The binder covered a patch on the bacterial cobalamin biosynthesis protein CbiX where a helix leads through a short loop into a β-strand. Every structure and outcome here was computed, with effects judged by comparing predicted interfaces rather than by measurement.

Target sequence: MKALLIVAHGSRRVSSNDEVRDLAARVGELAGGRFDRVQAAFLELAEPSIPDGIQACIDAGADEVVVMPYFLSAGRHVSEDIPAEVARKQQEHPRVRIRLADYVGAQPGIADLLLAGALAGDGEAKG

Starting minibinder, 90 residues: GSSRKASFEFKGVEYIVEARGKTVSIKPADSNTREVYRLKGNKIPNPANAPSENFALEGVRIEDDEIVEVTLYDKTKKKEETVKVKPIEQ

Predicted starting complex, target first:
């Protein structure tokens, strides 16, 4: 069983955290059989925390967990804090493969996504 | 903090290893994801979970703030191997 954990900073604004949870649900719908579980987790200020989110995936039967940092740029959280949390959980569960993806802003498709968003609807609705 | 990257080949596959602070990451060069481990000195505590089924990463040796070699447990041969690495400039 393979799980995806989308990790955001977390916010005191509940609607911002719910936006990330809704995104995780939509990713889960699109994933088909590529991931059996897609959930959100948060570095701070919202539940689940990153270690609790990873643990929930493991408790659900995951033998692989992919952590995806939902960040647009590399700061201390992407470069240090999230890798440290992942390493800690990997040490606790040596039989589960816990992997870290490059953050969203580093994905090769990010420029195409920005262009598609800026041009959406301009020509396609006429066809 | 600062990070150091290096590459090595094992059984025909190129891997990238990166150390930053008290963590080390490793991935096949063409992979979108990496495994991340805590370092204690040059060793990974409880090094059971390798990036591949063929080996476990047991440690890295850092000299003059560069990764100079990695230690692997070859799961097929059930044997430790030391592999020299090539530095990667950013």
């Amino acid at each position: 069983m393979k799980a995806l954990l989308i990790v955001a900073h977390g916010s005191r604004r509940v609607s911002s955290n719910d936006e990330v949870r809704d995104l995780a649900a939509r990713v889960g719908e699109l994933a088909g059989g590529r991931f059996d579980r897609v959930q959100a987790a948060f570095l701070e200020l919202a539940e689940p925390s990153i270690p609790d989110g990873i643990q929930a995936c493991i408790d659900a039967g995951a033998d692989e967990v992919v952590v995806m940092p939902y960040f647009l740029s590399a700061g201390r959280h992407v470069s240090e804090d999230i890798p440290a949390e992942v390493a800690r959980k990997q040490q606790e569960h040596p039989r589960v493969r816990i992997r870290l993806a490059d953050y969203v802003g580093a994905q090769p498709g990010i420029a195409d996504l920005l262009l598609a968003g800026a041009l959406a609807g301009d020509g396609e609705a006429k066809g | 903090g600062s990070s150091r990257k290096a590459s090595f080949e094992f059984k025909g596959v190129e891997y990238i290893v990166e150390a930053r602070g008290k963590t080390v990451s490793i991935k096949p060069a063409d992979s979108n994801t990496r495994e991340v481990y805590r370092l204690k000195g040059n060793k990974i505590p409880n090094p059971a979970n390798a990036p591949s089924e063929n080996f476990a990463l047991e440690g890295v040796r850092i000299e003059d703030d560069e990764i100079v070699e990695v230690t692997l447990y070859d799961k097929t041969k059930k044997k430790e191997e030391t592999v020299k690495v090539k530095p990667i400039e950013q």

At the start, the binder's fourth strand lay against this patch. Its Arg34 paired backbones with target Leu100 and formed a salt bridge with target Asp102, while its Val36 rested against target Pro83, Val86 and Leu100.

## Design 1: positions 34 and 36

With isoleucine in place of Arg34 and phenylalanine in place of Val36, predicted binding was greatly reduced from the start. No reliable pose emerged. Losing the salt bridge to target Asp102, or forcing a large ring into valine's space, could each be responsible.

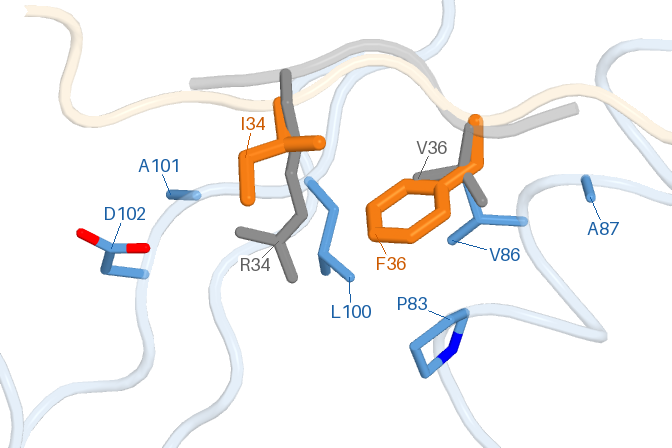
Isoleucine for Arg34 and phenylalanine for Val36 near target Pro83, Val86, Leu100 and Asp102, with old side chains gray, new ones orange and target residues blue. Dashes in these pictures mark polar contacts in a single prediction; some don't hold up in repeat predictions, and the text doesn't count them.

## Design 2: position 49

Isoleucine in place of Asn49 improved the modelled interface. In this binder loop, asparagine had hydrogen-bonded to the backbone of target Pro94. Isoleucine bonded to it backbone to backbone and lay against target Arg95, whose long carbon stem may suit a nonpolar neighbour. Binder Asn46 also gained a hydrogen bond to the backbone of target Gln91. This became the current lead.

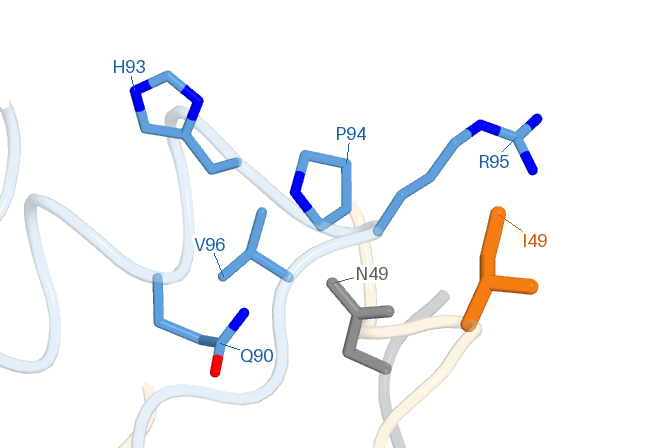
Isoleucine in place of Asn49, with target Pro94, Arg95 and Val96.

## Design 3: position 33

Isoleucine in place of Thr33 left predicted binding essentially unchanged. This fourth-strand position lost its hydrogen bond to target Arg99 and traded packing against target Leu100 for Val66, while binder Ile49 lost its backbone bond. Another β-branched side chain seemed an adequate substitute, but it was not kept.

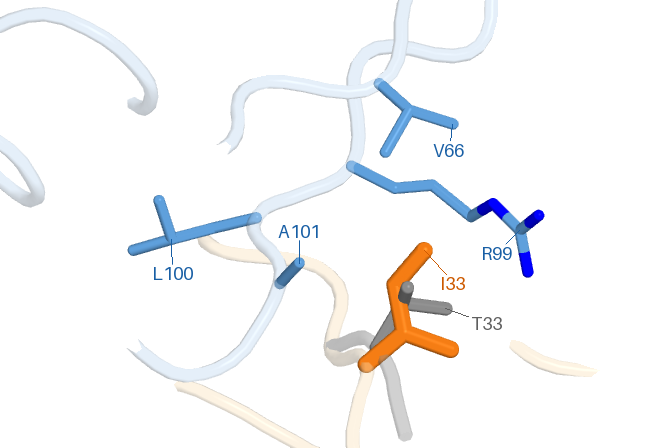
Isoleucine in place of Thr33, with target Val66, Arg99, Leu100 and Ala101.

## Design 4: position 40

Glutamate in place of Lys40 made no appreciable difference to the modelled interface. The loop lysine had no stable target partner, and glutamate only grazed target Gln91, which may explain why reversing the charge mattered so little. The current lead stood.

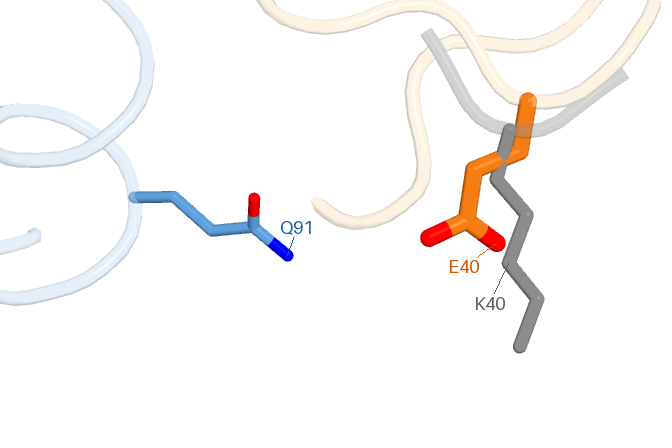
Glutamate in place of Lys40, beside target Gln91.

## Design 5: positions 23 and 34

A design with glutamate in place of both Thr23 and Arg34 was predicted to bind far worse. It could not be placed confidently on the target. Thr23, on the binder's third strand, had only brushed the target helix, whereas Arg34 had paired with target Asp102. Repulsion between acids is a plausible cause, although neither swap was tested alone.

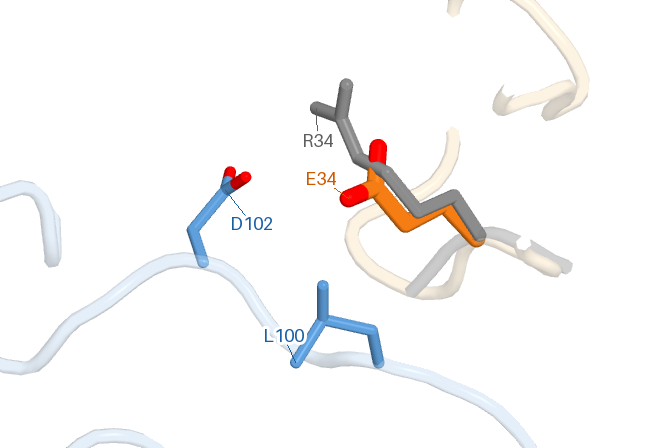
Glutamate in place of Arg34, laid onto the earlier pose beside target Leu100 and Asp102.

## Design 6: position 32

With glutamate in place of Asn32, the modelled interface deteriorated sharply. Both residues made only glancing contact from this binder loop to target Ala101 and Asp102, but binder Gly1 lost its backbone hydrogen bond to target Glu80. The size of the loss suggests that a negative charge was unwelcome so near target Asp102.

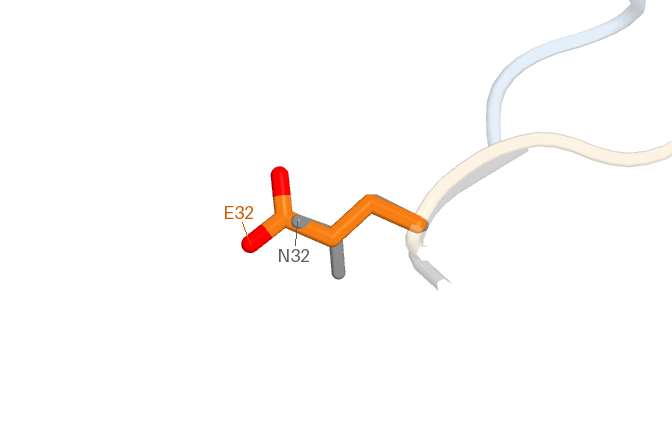
Glutamate in place of Asn32, with no target residue close enough to draw.

## Design 7: positions 20 and 37

Lysine in place of Arg20 and isoleucine in place of Tyr37 greatly reduced predicted binding. On the binder's second strand, lysine kept arginine's contact with target Ser79 and added Glu80. On the fourth, tyrosine had leaned on target Gln90, whereas the smaller isoleucine scarcely reached target Ala87. Binder Asn46 and Ile49 also lost their hydrogen bonds. Lost aromatic packing may have contributed, but the swaps were not separated.

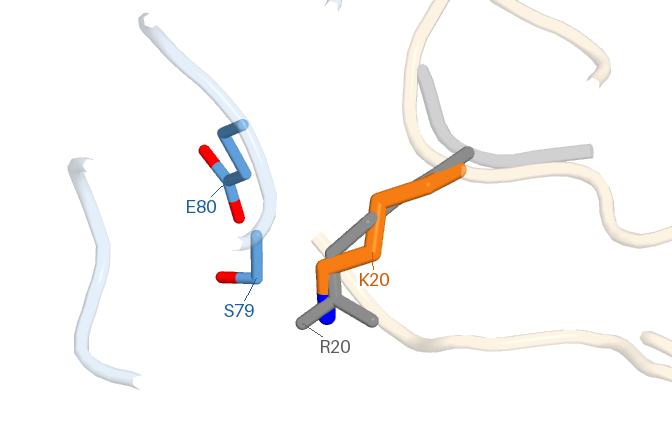
Lysine in place of Arg20, with target Ser79 and Glu80.

## Design 8: positions 50 and 51

With glutamate in place of Ala50 and asparagine in place of Pro51, predicted binding stayed about level. These loop positions had made little contact in the current lead. Glutamate now formed a salt bridge with target Arg95 and asparagine bonded to that residue's backbone, while binder Gly1 lost its bond. Such polar pairs may barely repay the cost of displacing water. Neither swap was kept.

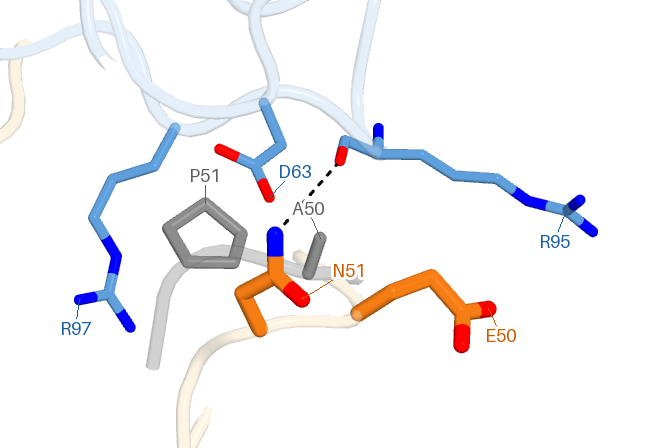
Glutamate for Ala50 and asparagine for Pro51 near target Asp63, Arg95 and Arg97, with the old binder laid onto the new pose.

## Design 9: positions 33 and 46

Serine in place of Thr33 and valine in place of Asn46 gave a design predicted to bind worse. Serine still hydrogen-bonded to target Arg99 but no longer packed against Leu100. In the binder loop, valine touched target Gln91 and Pro94 but could not replace asparagine's hydrogen bond. Either loss might have mattered.

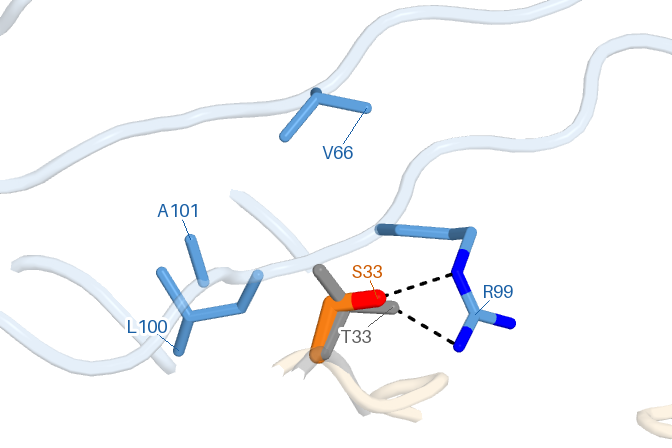
Serine in place of Thr33, with target Val66, Arg99, Leu100 and Ala101.

## Design 10: positions 20 and 51

Histidine in place of Arg20 and aspartate in place of Pro51 left the modelled interface about as good as before. Position 20 shifted from target Ser79 to a hydrogen bond with target Glu80, perhaps offsetting the one binder Gly1 lost there. Aspartate gave up only proline's faint contact with target Arg97. The current lead was retained.

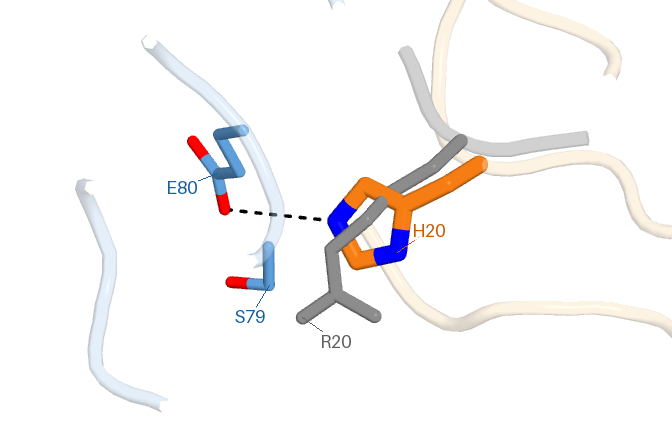
Histidine in place of Arg20, with target Ser79 and Glu80.

## Design 11: positions 35 and 49

With phenylalanine in place of Glu35 and glutamate in place of Ile49, predicted binding was about the same. The ring lay along target Arg97, Ile98 and Arg99, which binder Glu35 had only skimmed in the current lead. Binder Glu49 kept isoleucine's contacts and added a salt bridge to target Arg95. The contacts do not explain why nothing was gained, and both swaps were dropped.

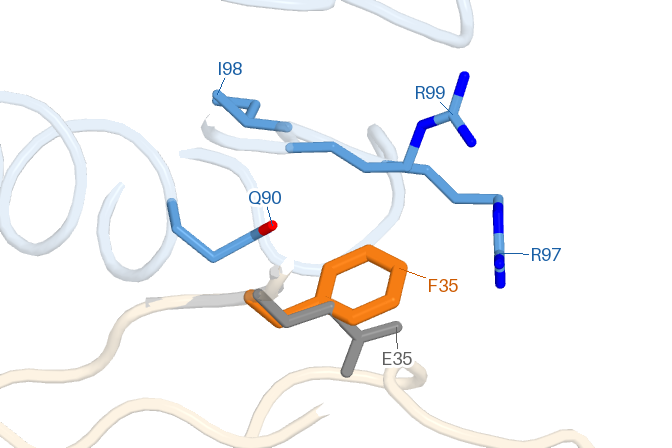
Phenylalanine in place of Glu35, with target Gln90, Arg97, Ile98 and Arg99.

## Design 12: positions 33 and 48

Tyrosine in place of Thr33 and lysine in place of Ala48 reduced predicted binding. Tyrosine packed much as isoleucine had, without threonine's hydrogen bond, and the loop lysine lost alanine's contact with target Gln90. Binder Gly1, Asn46 and Ile49 all lost hydrogen bonds, so the bulkier pair may have shifted how the binder sat.

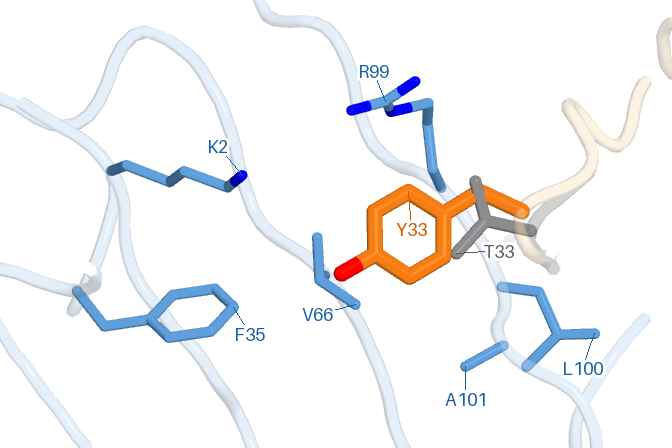
Tyrosine in place of Thr33, with target residues including Val66, Arg99 and Ala101.

## Design 13: position 32

Arginine in place of Asn32 had little effect on predicted binding. Where asparagine had hardly touched, arginine made a backbone hydrogen bond and a salt bridge with target Asp102 and reached target Pro108, while binder Thr33 came away from target Leu100. Set beside glutamate's result, this suggests the site penalised negative charge without rewarding positive charge. Asparagine stayed.

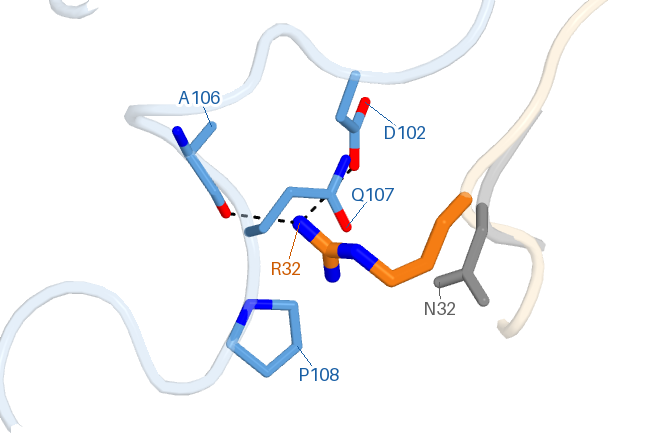
Arginine in place of Asn32, with target Asp102, Ala106, Gln107 and Pro108.

## Design 14: position 27

With arginine in place of Lys27, the modelled interface deteriorated. Neither side chain made lasting contact with the target from the binder's third strand. Binder Asn46 and Ile49 lost their hydrogen bonds, but how so conservative a swap could cause that was unclear.

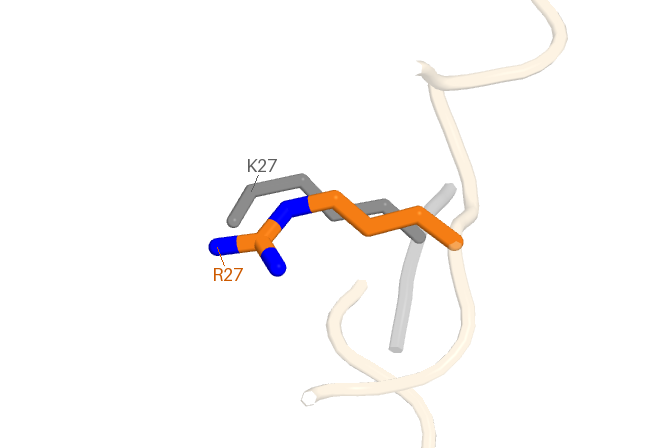
Arginine in place of Lys27, with no target residue near enough to show.

## Design 15: positions 55 and 80

Leucine in place of Phe55 and valine in place of the binder's own Glu80 left predicted binding effectively unchanged. These positions, on the fifth and seventh strands, had no consistent target contact before or after. Neither swap was carried forward.

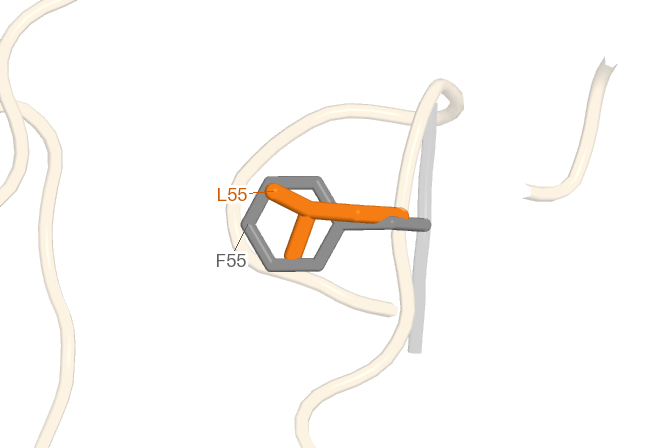
Leucine in place of Phe55, with no target residue within drawing range.

## Design 16: positions 40 and 82

Combining glutamate in place of Lys40 with lysine in place of Thr82 improved predicted binding. Glutamate again only grazed target Gln91, and position 82, on the binder's seventh strand, stayed out of contact, though binder Ala50 now rested against target Arg97. Since the glutamate alone had been neutral, the gain presumably came from the lysine or the combination, by a route the contacts leave unexplained. This became the current lead.

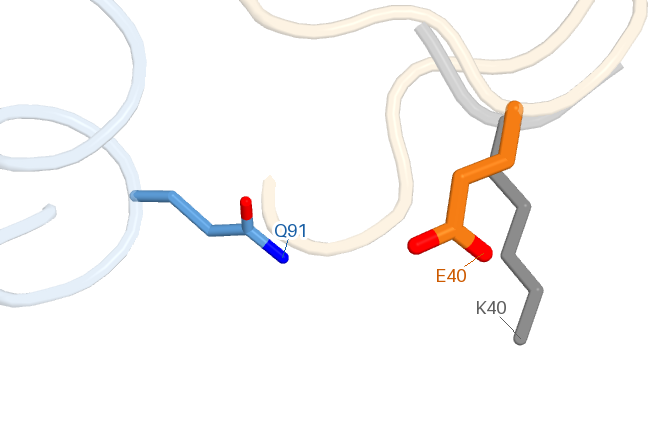
Glutamate in place of Lys40, next to target Gln91.

## Design 17: positions 20 and 34

With glutamine in place of Arg20 and tryptophan in place of Arg34, the design was predicted to bind worse. Position 20 moved its contact from target Ser79 to Glu80. Tryptophan preserved the backbone pairing with target Leu100 but lost the packing there, and offered target Asp102 a hydrogen bond instead of a salt bridge. Binder Ile49 and Ala50 also lost contacts. The missing charge pair is one possible cause.

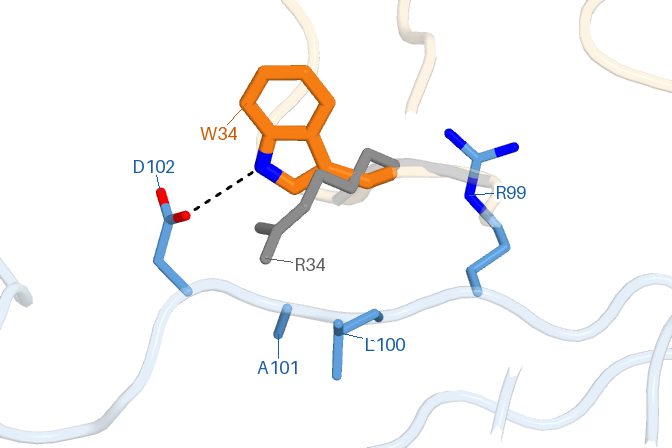
Tryptophan in place of Arg34, with target Arg99, Leu100, Ala101 and Asp102.

## Design 18: positions 48 and 58

With glutamate in place of Ala48 and alanine in place of Glu58, the modelled interface improved. Loop position 48 gave up faint contacts with target Gln90 and Pro94, and position 58, on the fifth strand, had none to lose. Elsewhere, binder Arg20 gained a hydrogen bond to the backbone of target Ser79 and a salt bridge with target Glu80, and binder Thr23 settled against target Pro83, while binder Asn46 and Ile49 lost their hydrogen bonds. The pair may have acted indirectly, seating the binder closer to the helix. Both swaps were kept.

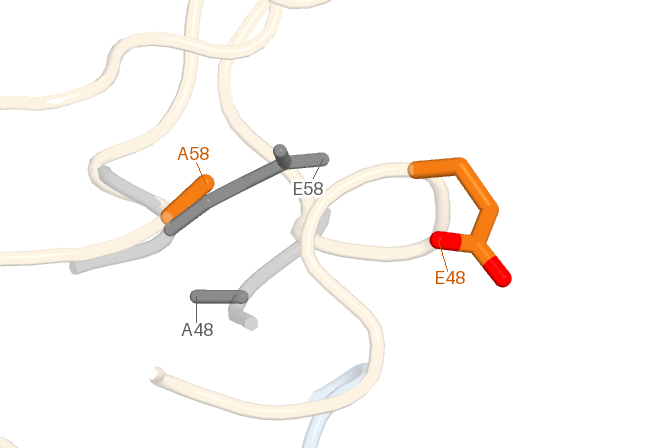
Glutamate for Ala48 and alanine for Glu58, with the old binder laid onto the new pose and no target residue close enough to draw.

## The final design and what the target favours

Design 18 was the best overall, with a confidently modelled interface and predicted binding far better than the start. It carried Glu40, Glu48, Ile49, Ala58 and Lys82.

Final sequence: GSSRKASFEFKGVEYIVEARGKTVSIKPADSNTREVYRLEGNKIPNPEIAPSENFALAGVRIEDDEIVEVTLYDKTKKKEEKVKVKPIEQ

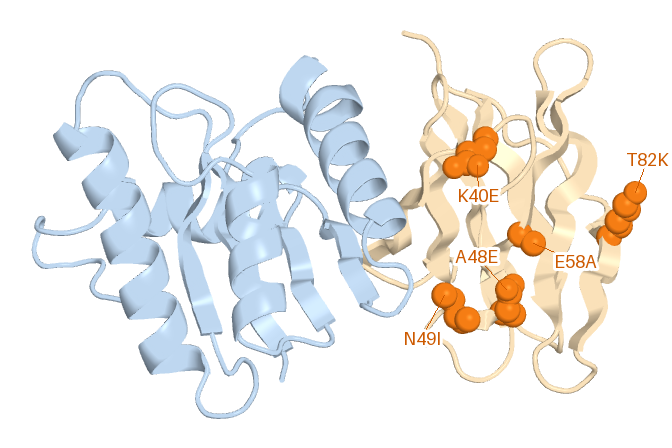
The whole final complex, with the target pale blue, the binder pale orange and side chains that differ from the start as orange spheres.

The predictions favoured a binder strand paired with the target backbone at Leu100, with arginine at 34 facing target Asp102, a compact hydrophobic residue at 36 against the helix, and tyrosine at 37 on target Gln90. Every design that altered these positions fared worse, although each carried another swap too. Position 33 accepted either β-branched residue tried, threonine or isoleucine.

Around that core, the models favoured a side chain at 49 able to lie along target Arg95, with isoleucine the only swap to help on its own. Arginine at 20 ended up engaging target Ser79 and Glu80, though histidine appeared tolerable earlier. Other gains came from paired swaps with little direct contact, whereas extra salt bridges to target Arg95 brought no evident benefit.

The predictions argued most clearly against an acid near target Asp102, at binder position 32 and probably 34. They also suggested caution over enlarging position 36 or shrinking position 37.